User: The target is an SMI1/KNR4 family protein from Stutzerimonas nitrititolerans: MNNWKYAKNNVTEVEIKEVESLSGFLLSDELKKVLIELNNGRPKNNLFDTKKAKGRVFEKLLSINKEDSENIFKTNESLSNQLPENMLALAADPFGNYICINKDQQAFLWLHETSELEATGKTMTGLIDSLYS

The starting design is an 87-residue minibinder: MLTKKEKEFADYILSKVLFLGEEDDDEEIVESIDEEKLLKDVLKAKSPEEIYDVLKKYFPDLKNKDLFIAMLIEASNYKKFQNFFNN

How does it sit on the target?

Model: Structures and outcomes here are all computed, with no assay behind them. On binder helix 1, Asp11 rests against target Ser69, Ser15 hydrogen-bonds to target Arg42 and Glu70, and Lys16 forms a salt bridge with target Glu59. Binder Phe19 covers target Val57, Glu59 and Pro94. Binder Leu18, the following loop and helix 2 gather around target Tyr6. On binder helix 5, Met71, Glu74 and Tyr78 meet a target patch of Pro94, Phe95, Gly96 and His112.

Each step mutates the best design so far, called the reference, and is compared with it.

User: How does tyrosine in place of Lys79 rank?

Model: About level with the reference in predicted binding, so it is not kept. Lys79, on binder helix 5, has no steady partner to lose. The variant cannot be placed reliably, leaving the tyrosine's role unknown.

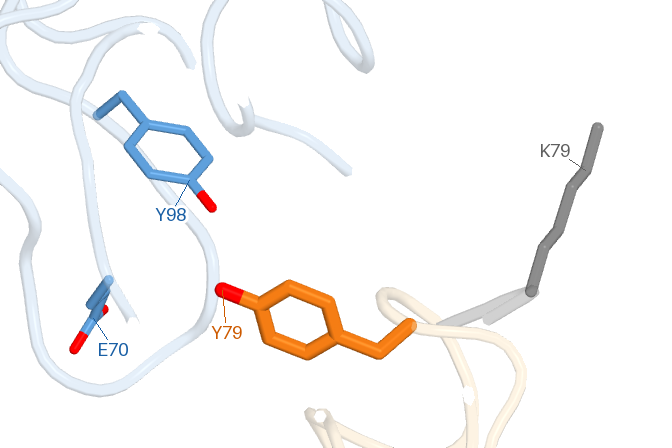
Tyrosine (new, orange) in place of Lys79 (old, gray), overlaid on the reference pose, with target Glu70 and Tyr98 (blue). The close-ups each come from a single predicted structure, whose polar contacts are dashed; the text counts only contacts that most of the models share.

User: Do asparagine in place of Ser15 and alanine in place of Glu74 leave binding unchanged?

Model: No, predicted binding goes down, and the pose is uncertain. Asparagine may fit poorly where the smaller serine bonds to target Arg42 and Glu70, while alanine cannot reproduce Glu74's side-chain hydrogen bond to target His112. Either could be responsible.

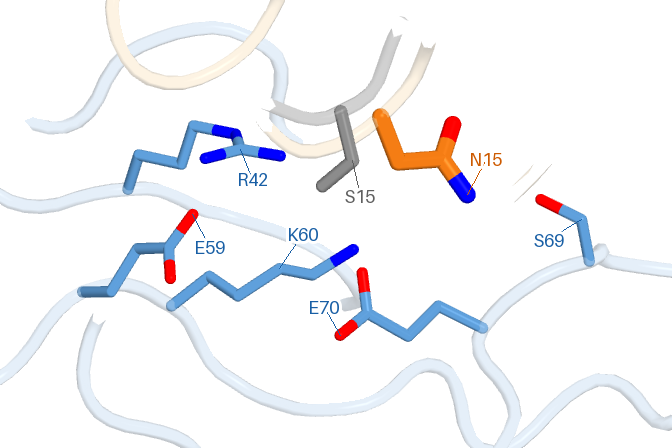
Asparagine in place of Ser15, overlaid on the reference pose, with target Arg42 and Glu70.

User: Is the binder better with isoleucine in place of Phe19 and lysine in place of Glu27?

Model: No, it is predicted to be poorer. No dependable pose emerges, but isoleucine may cover target Val57 and Pro94 less fully than a broad ring. Lysine also reverses the charge where helix 2 meets target Tyr6.

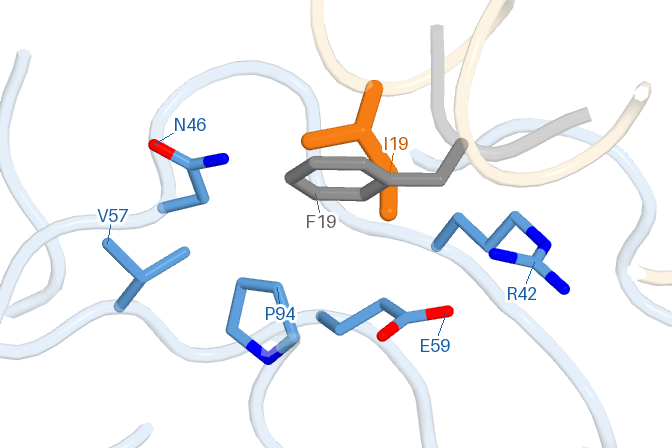
Isoleucine in place of Phe19, with target Val57, Glu59 and Pro94.

User: Could alanine in place of Asp11 and histidine in place of Tyr78 cost some grip?

Model: Yes, the modelled grip loosens. In the reference, Asp11 meets target Ser69, and Tyr78 hydrogen-bonds to the backbone of target Phe95 and Gly96. The shorter replacements might not reach, though their placement is unresolved.

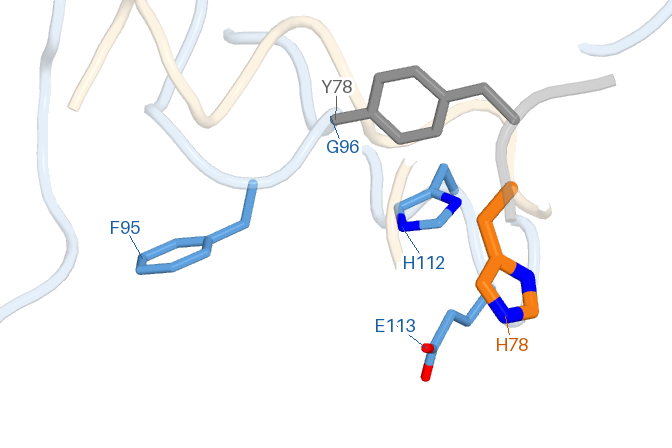
Histidine in place of Tyr78, overlaid on the reference pose, with target Phe95, Gly96 and His112.

User: Does leucine in place of Asp11 retain, exceed or fall short of the reference's binding?

Model: It falls short in the prediction. Leucine is similar in size but nonpolar, so it may suit the hydroxyl of target Ser69 less well. There is no trustworthy pose to confirm that.

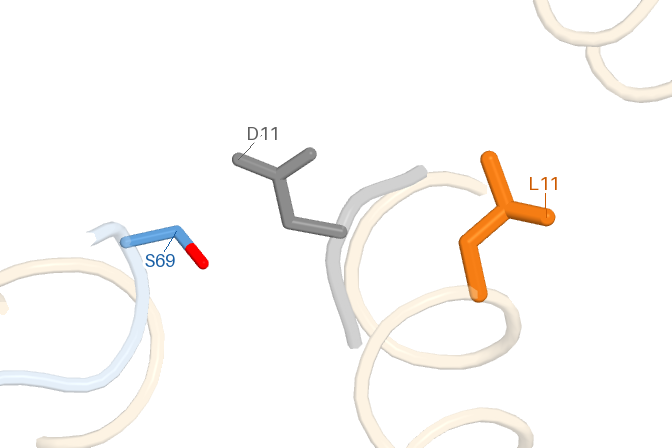
Leucine in place of Asp11, overlaid on the reference pose, with target Ser69.

User: Where does tyrosine in place of Lys16 rank?

Model: Below the reference in computed binding. The new contacts are unclear, but neutral tyrosine cannot form lysine's salt bridge with target Glu59, which plausibly explains the drop.

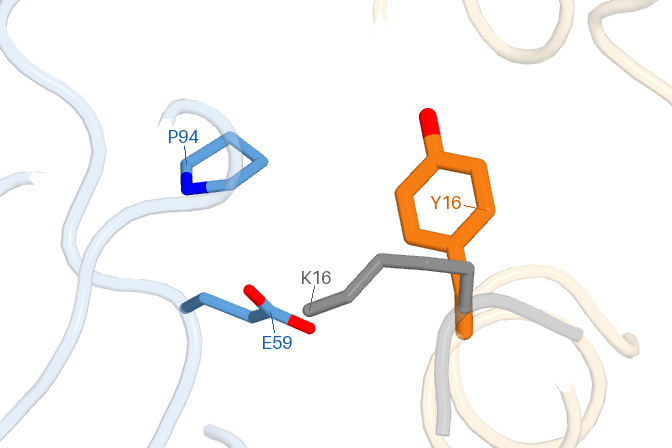
Tyrosine in place of Lys16, overlaid on the reference pose, with target Glu59 and Pro94.

User: Is binding unchanged with tyrosine in place of Glu22 and aspartate in place of Glu27?

Model: No, it is expected to fall. Glu22, in the binder's loop, only grazes target Lys5, while Glu27 leans on target Tyr6. Aspartate keeps the charge with less reach, but without a settled pose the cause stays open.

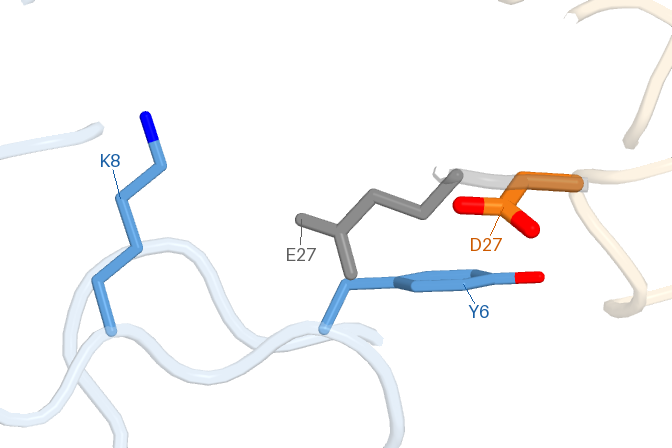
Aspartate in place of Glu27, with target Tyr6 and Lys8.

User: Do phenylalanine in place of Glu27 and arginine in place of Met71 make a better binder?

Model: No, a poorer one by prediction, with no clear placement. Methionine offers target Pro94 a flexible nonpolar surface that charged arginine may not match. The new ring at the position facing target Tyr6 could also contribute.

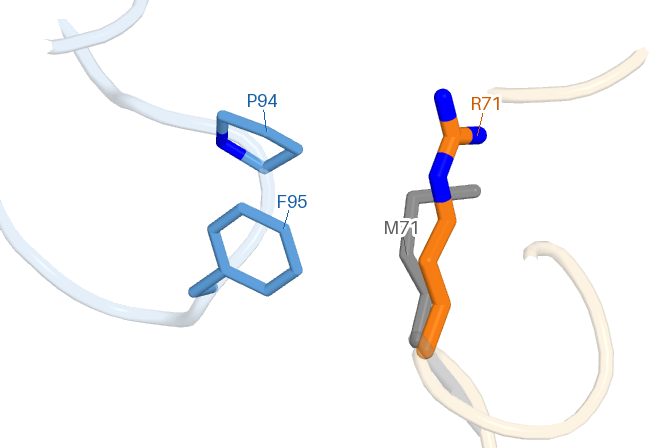
Arginine in place of Met71, overlaid on the reference pose, with target Pro94 and Phe95.

User: Could tyrosine in place of Lys16 and methionine in place of Glu27 weaken the grip?

Model: Yes, the predicted grip loosens. This tyrosine, which removes the charge paired with target Glu59, is already unfavorable alone. Methionine does not rescue it, and whether it meets target Tyr6 is uncertain.

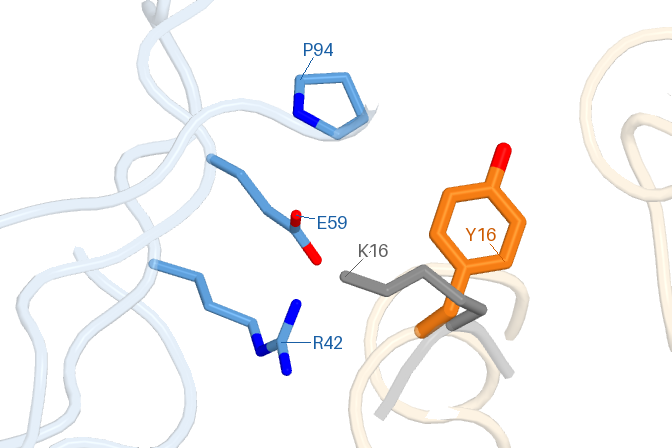
Tyrosine in place of Lys16, overlaid on the reference pose, with target Arg42, Glu59 and Pro94.

User: With lysine in place of Asp24 and proline in place of Asp26, does binding match, exceed or fall short of the reference?

Model: It is computed to fall short. Both aspartates only brush target Tyr6, and the variant's pose is unresolved. Lysine might repel nearby target Lys5, or proline might distort the backbone of binder helix 2.

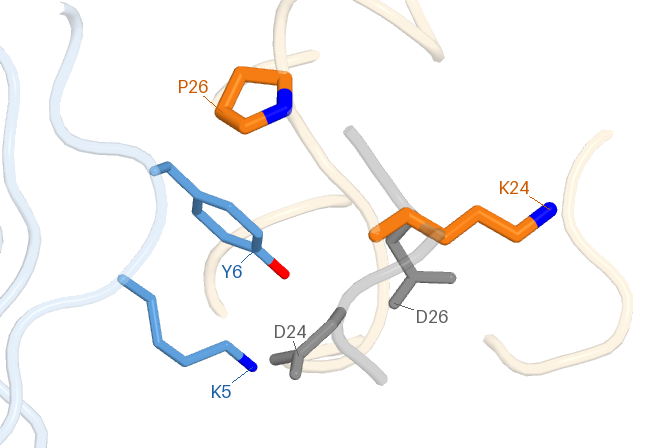
Lysine in place of Asp24 and proline in place of Asp26, overlaid on the reference pose, with target Lys5 and Tyr6.

User: How does glutamate in place of Asp11 rank?

Model: Below the reference in predicted binding, with no reliable pose. Glutamate keeps the charge but adds a carbon. Since leucine also loses, the spot beside target Ser69 seems to prefer something both short and polar.

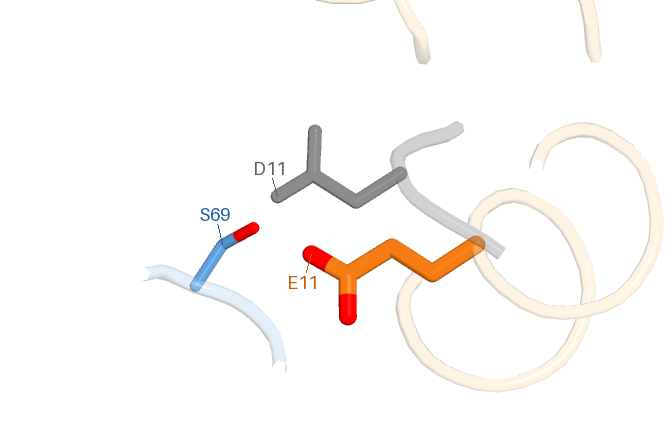
Glutamate in place of Asp11, with target Ser69.

User: Does glutamate in place of Tyr78 leave binding unchanged?

Model: Yes, roughly unchanged in the prediction. Tyrosine lies against target Phe95, Gly96 and His112, and glutamate cannot be located with confidence, so contacts do not explain this. The ring may be less important than it looks.

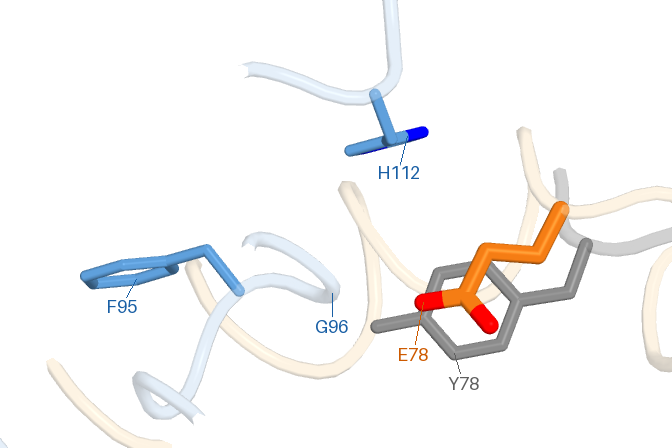
Glutamate in place of Tyr78, with target Phe95, Gly96 and His112.

User: Is the version with aspartate in place of Ser15 and phenylalanine in place of Glu27 a better binder?

Model: No, it is modelled as poorer, and its position is doubtful. Aspartate could attract target Arg42 but repel target Glu70, both partners of the serine. Glu27 again changes alongside another residue, so the value of its contact with target Tyr6 stays unknown.

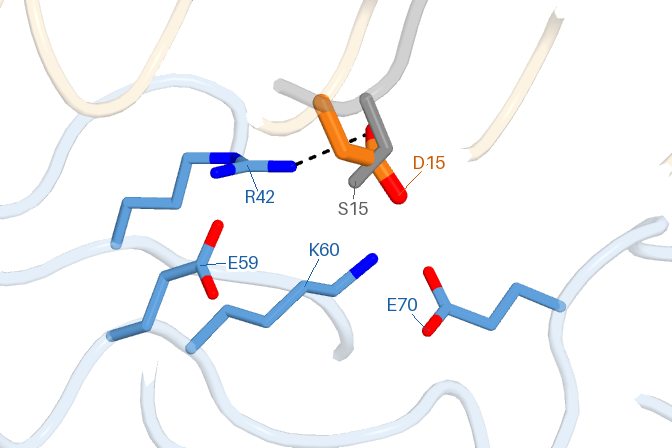
Aspartate in place of Ser15, with target Arg42, Glu59 and Glu70.

User: Could serine in place of Asp26 cost some grip?

Model: No, the predicted grip stays about the same, and the starting design remains the reference. Either residue only skims target Tyr6. Binder Leu67 gains contact with target Phe95 and binder Glu74 settles against target His112, perhaps offsetting a lost backbone hydrogen bond from binder Glu23 to target Tyr6.

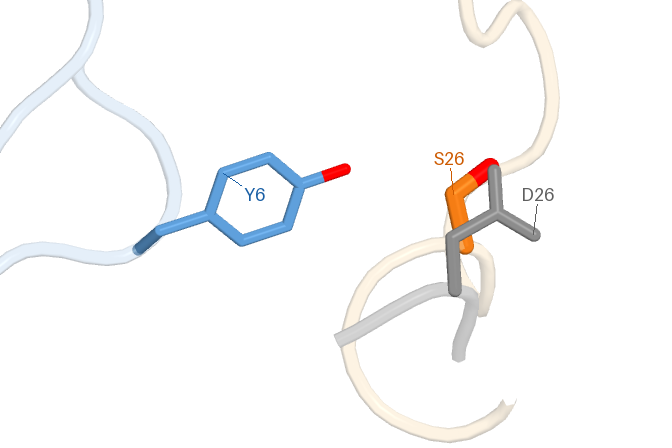
Serine in place of Asp26, with target Tyr6.

User: With isoleucine in place of Leu18 and arginine in place of Tyr78, does binding match, exceed or fall short of the reference?

Model: It far exceeds it in the prediction, and both mutations enter the reference. Isoleucine, branched closer to the backbone, keeps leucine's contact with target Tyr6 and adds target Arg42. Arginine stays against target His112 but gives up tyrosine's bonds to target Phe95 and Gly96. Binder Asp11 gains a hydrogen bond to target Ser69, while binder Gly21 loses one to target Lys5. Helix 1 may seat better, but this step cannot divide the credit.

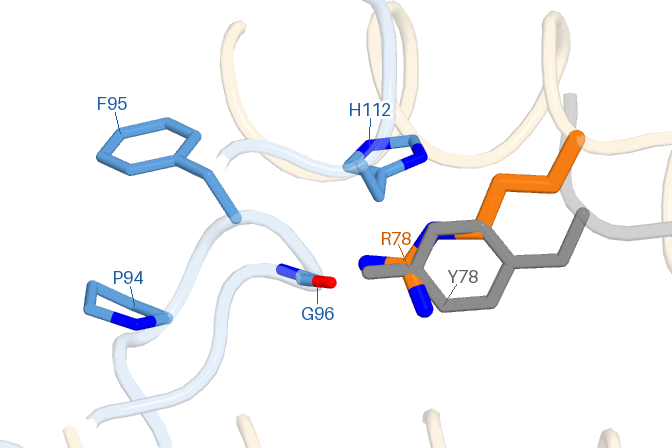
Arginine in place of Tyr78, with target Phe95, Gly96 and His112.

User: How do leucine in place of Ile18 and alanine in place of Arg78 rank?

Model: Far below the new reference in predicted binding. The pose is undetermined, but leucine may forfeit the contact with target Arg42, and alanine is probably too short for target His112. Ile18 and Arg78 stay.

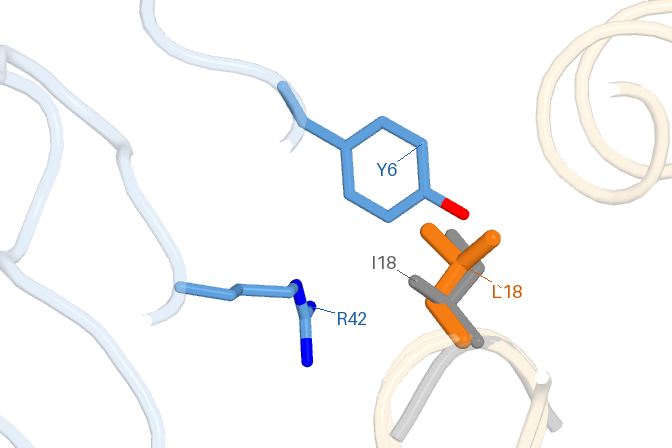
Leucine in place of Ile18, with target Tyr6 and Arg42.

User: On this reference, does serine in place of Asp26 leave binding unchanged?

Model: Yes, computed binding is about the same, so aspartate stays. Both residues again make only glancing contact with target Tyr6, suggesting that this helix 2 charge matters little.

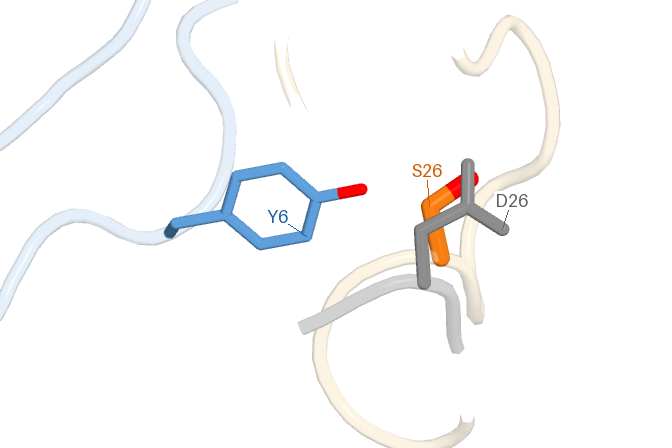
Serine in place of Asp26, with target Tyr6.

User: And on this reference, does tyrosine in place of Lys79 make a better binder?

Model: Yes, far better by prediction, and it becomes the reference. Where lysine has no lasting contact, tyrosine lies against target Gly96 and hydrogen-bonds to target Tyr98. Glycine's lack of a side chain probably leaves room for the ring.

New hydrogen bonds involving backbone join binder Tyr12 to target Pro94 and binder Asp24 to target Tyr6, and binder Glu74 now bonds to target His112 through its backbone instead. The same mutation is neutral in the first step, so its benefit appears to depend on Ile18, Arg78 or both.

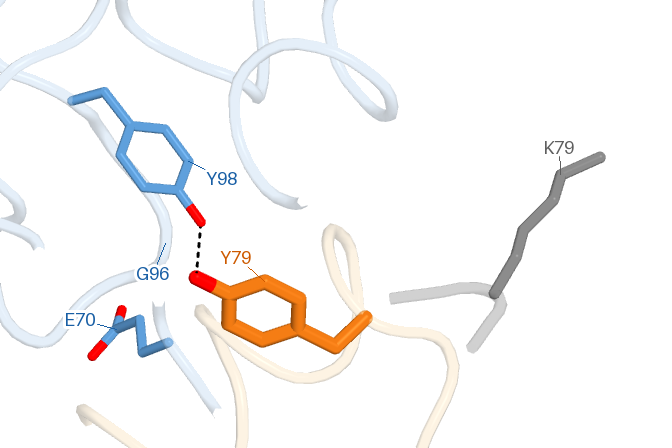
Tyrosine in place of Lys79, with the old binder overlaid on the new pose, and target Glu70, Gly96 and Tyr98.

User: Could serine in place of Phe19 and tyrosine in place of Arg78 cost some grip?

Model: Yes, the modelled grip loosens greatly, so neither is kept. Small, polar serine is unlikely to cover target Val57 and Pro94 as phenylalanine does. In the reference, Arg78 now hydrogen-bonds to target Ser78 and lies along target Gly96, Trp110 and His112, which a rigid tyrosine may not manage. With no firm pose, either explanation is possible.

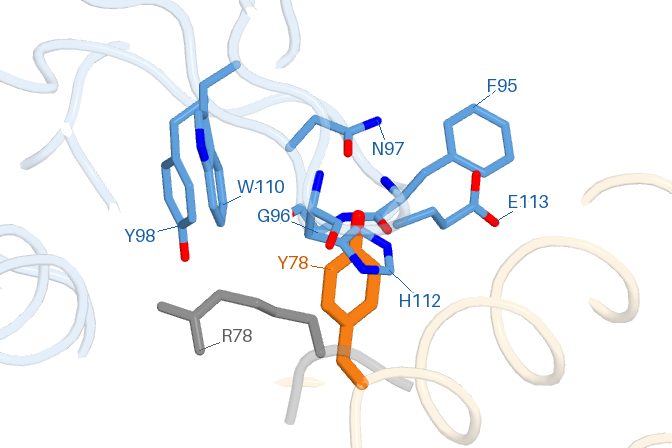
Tyrosine in place of Arg78, overlaid on the reference pose, with target Gly96, Trp110 and His112.

User: Which design is best overall?

Model: The one with isoleucine in place of Leu18, arginine in place of Tyr78 and tyrosine in place of Lys79. Its interface is confidently modelled, and it is predicted to bind far better than the start: MLTKKEKEFADYILSKVIFLGEEDDDEEIVESIDEEKLLKDVLKAKSPEEIYDVLKKYFPDLKNKDLFIAMLIEASNRYKFQNFFNN

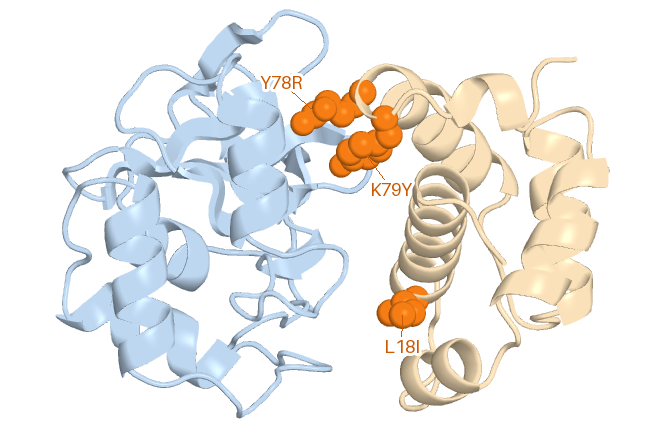
The final complex, with the target pale blue, the binder pale orange and the mutated side chains as orange spheres.

User: What does this target want from a binder?

Model: On binder helix 1, the predictions favor short, polar Asp11 beside target Ser69 and positive Lys16 opposite target Glu59. With evidence only from paired mutations, they also favor small, hydrogen-bonding Ser15 at target Arg42, branched Ile18 against target Tyr6 and Arg42, and aromatic Phe19 over target Val57 and Pro94.

On binder helix 5, Met71, Glu74 and Ala75 surround target Phe95. The favored design adds long, flexible Arg78 reaching target Ser78, Trp110 and His112, and the ring and hydroxyl of Tyr79 at target Gly96 and Tyr98.

The predictions argue against lengthening binder Asp11 or making it nonpolar, trading Lys16's charge for a ring and, less certainly, shrinking Phe19. They favor keeping Ile18, Arg78 and Tyr79 together, since that tyrosine alone brings no predicted gain.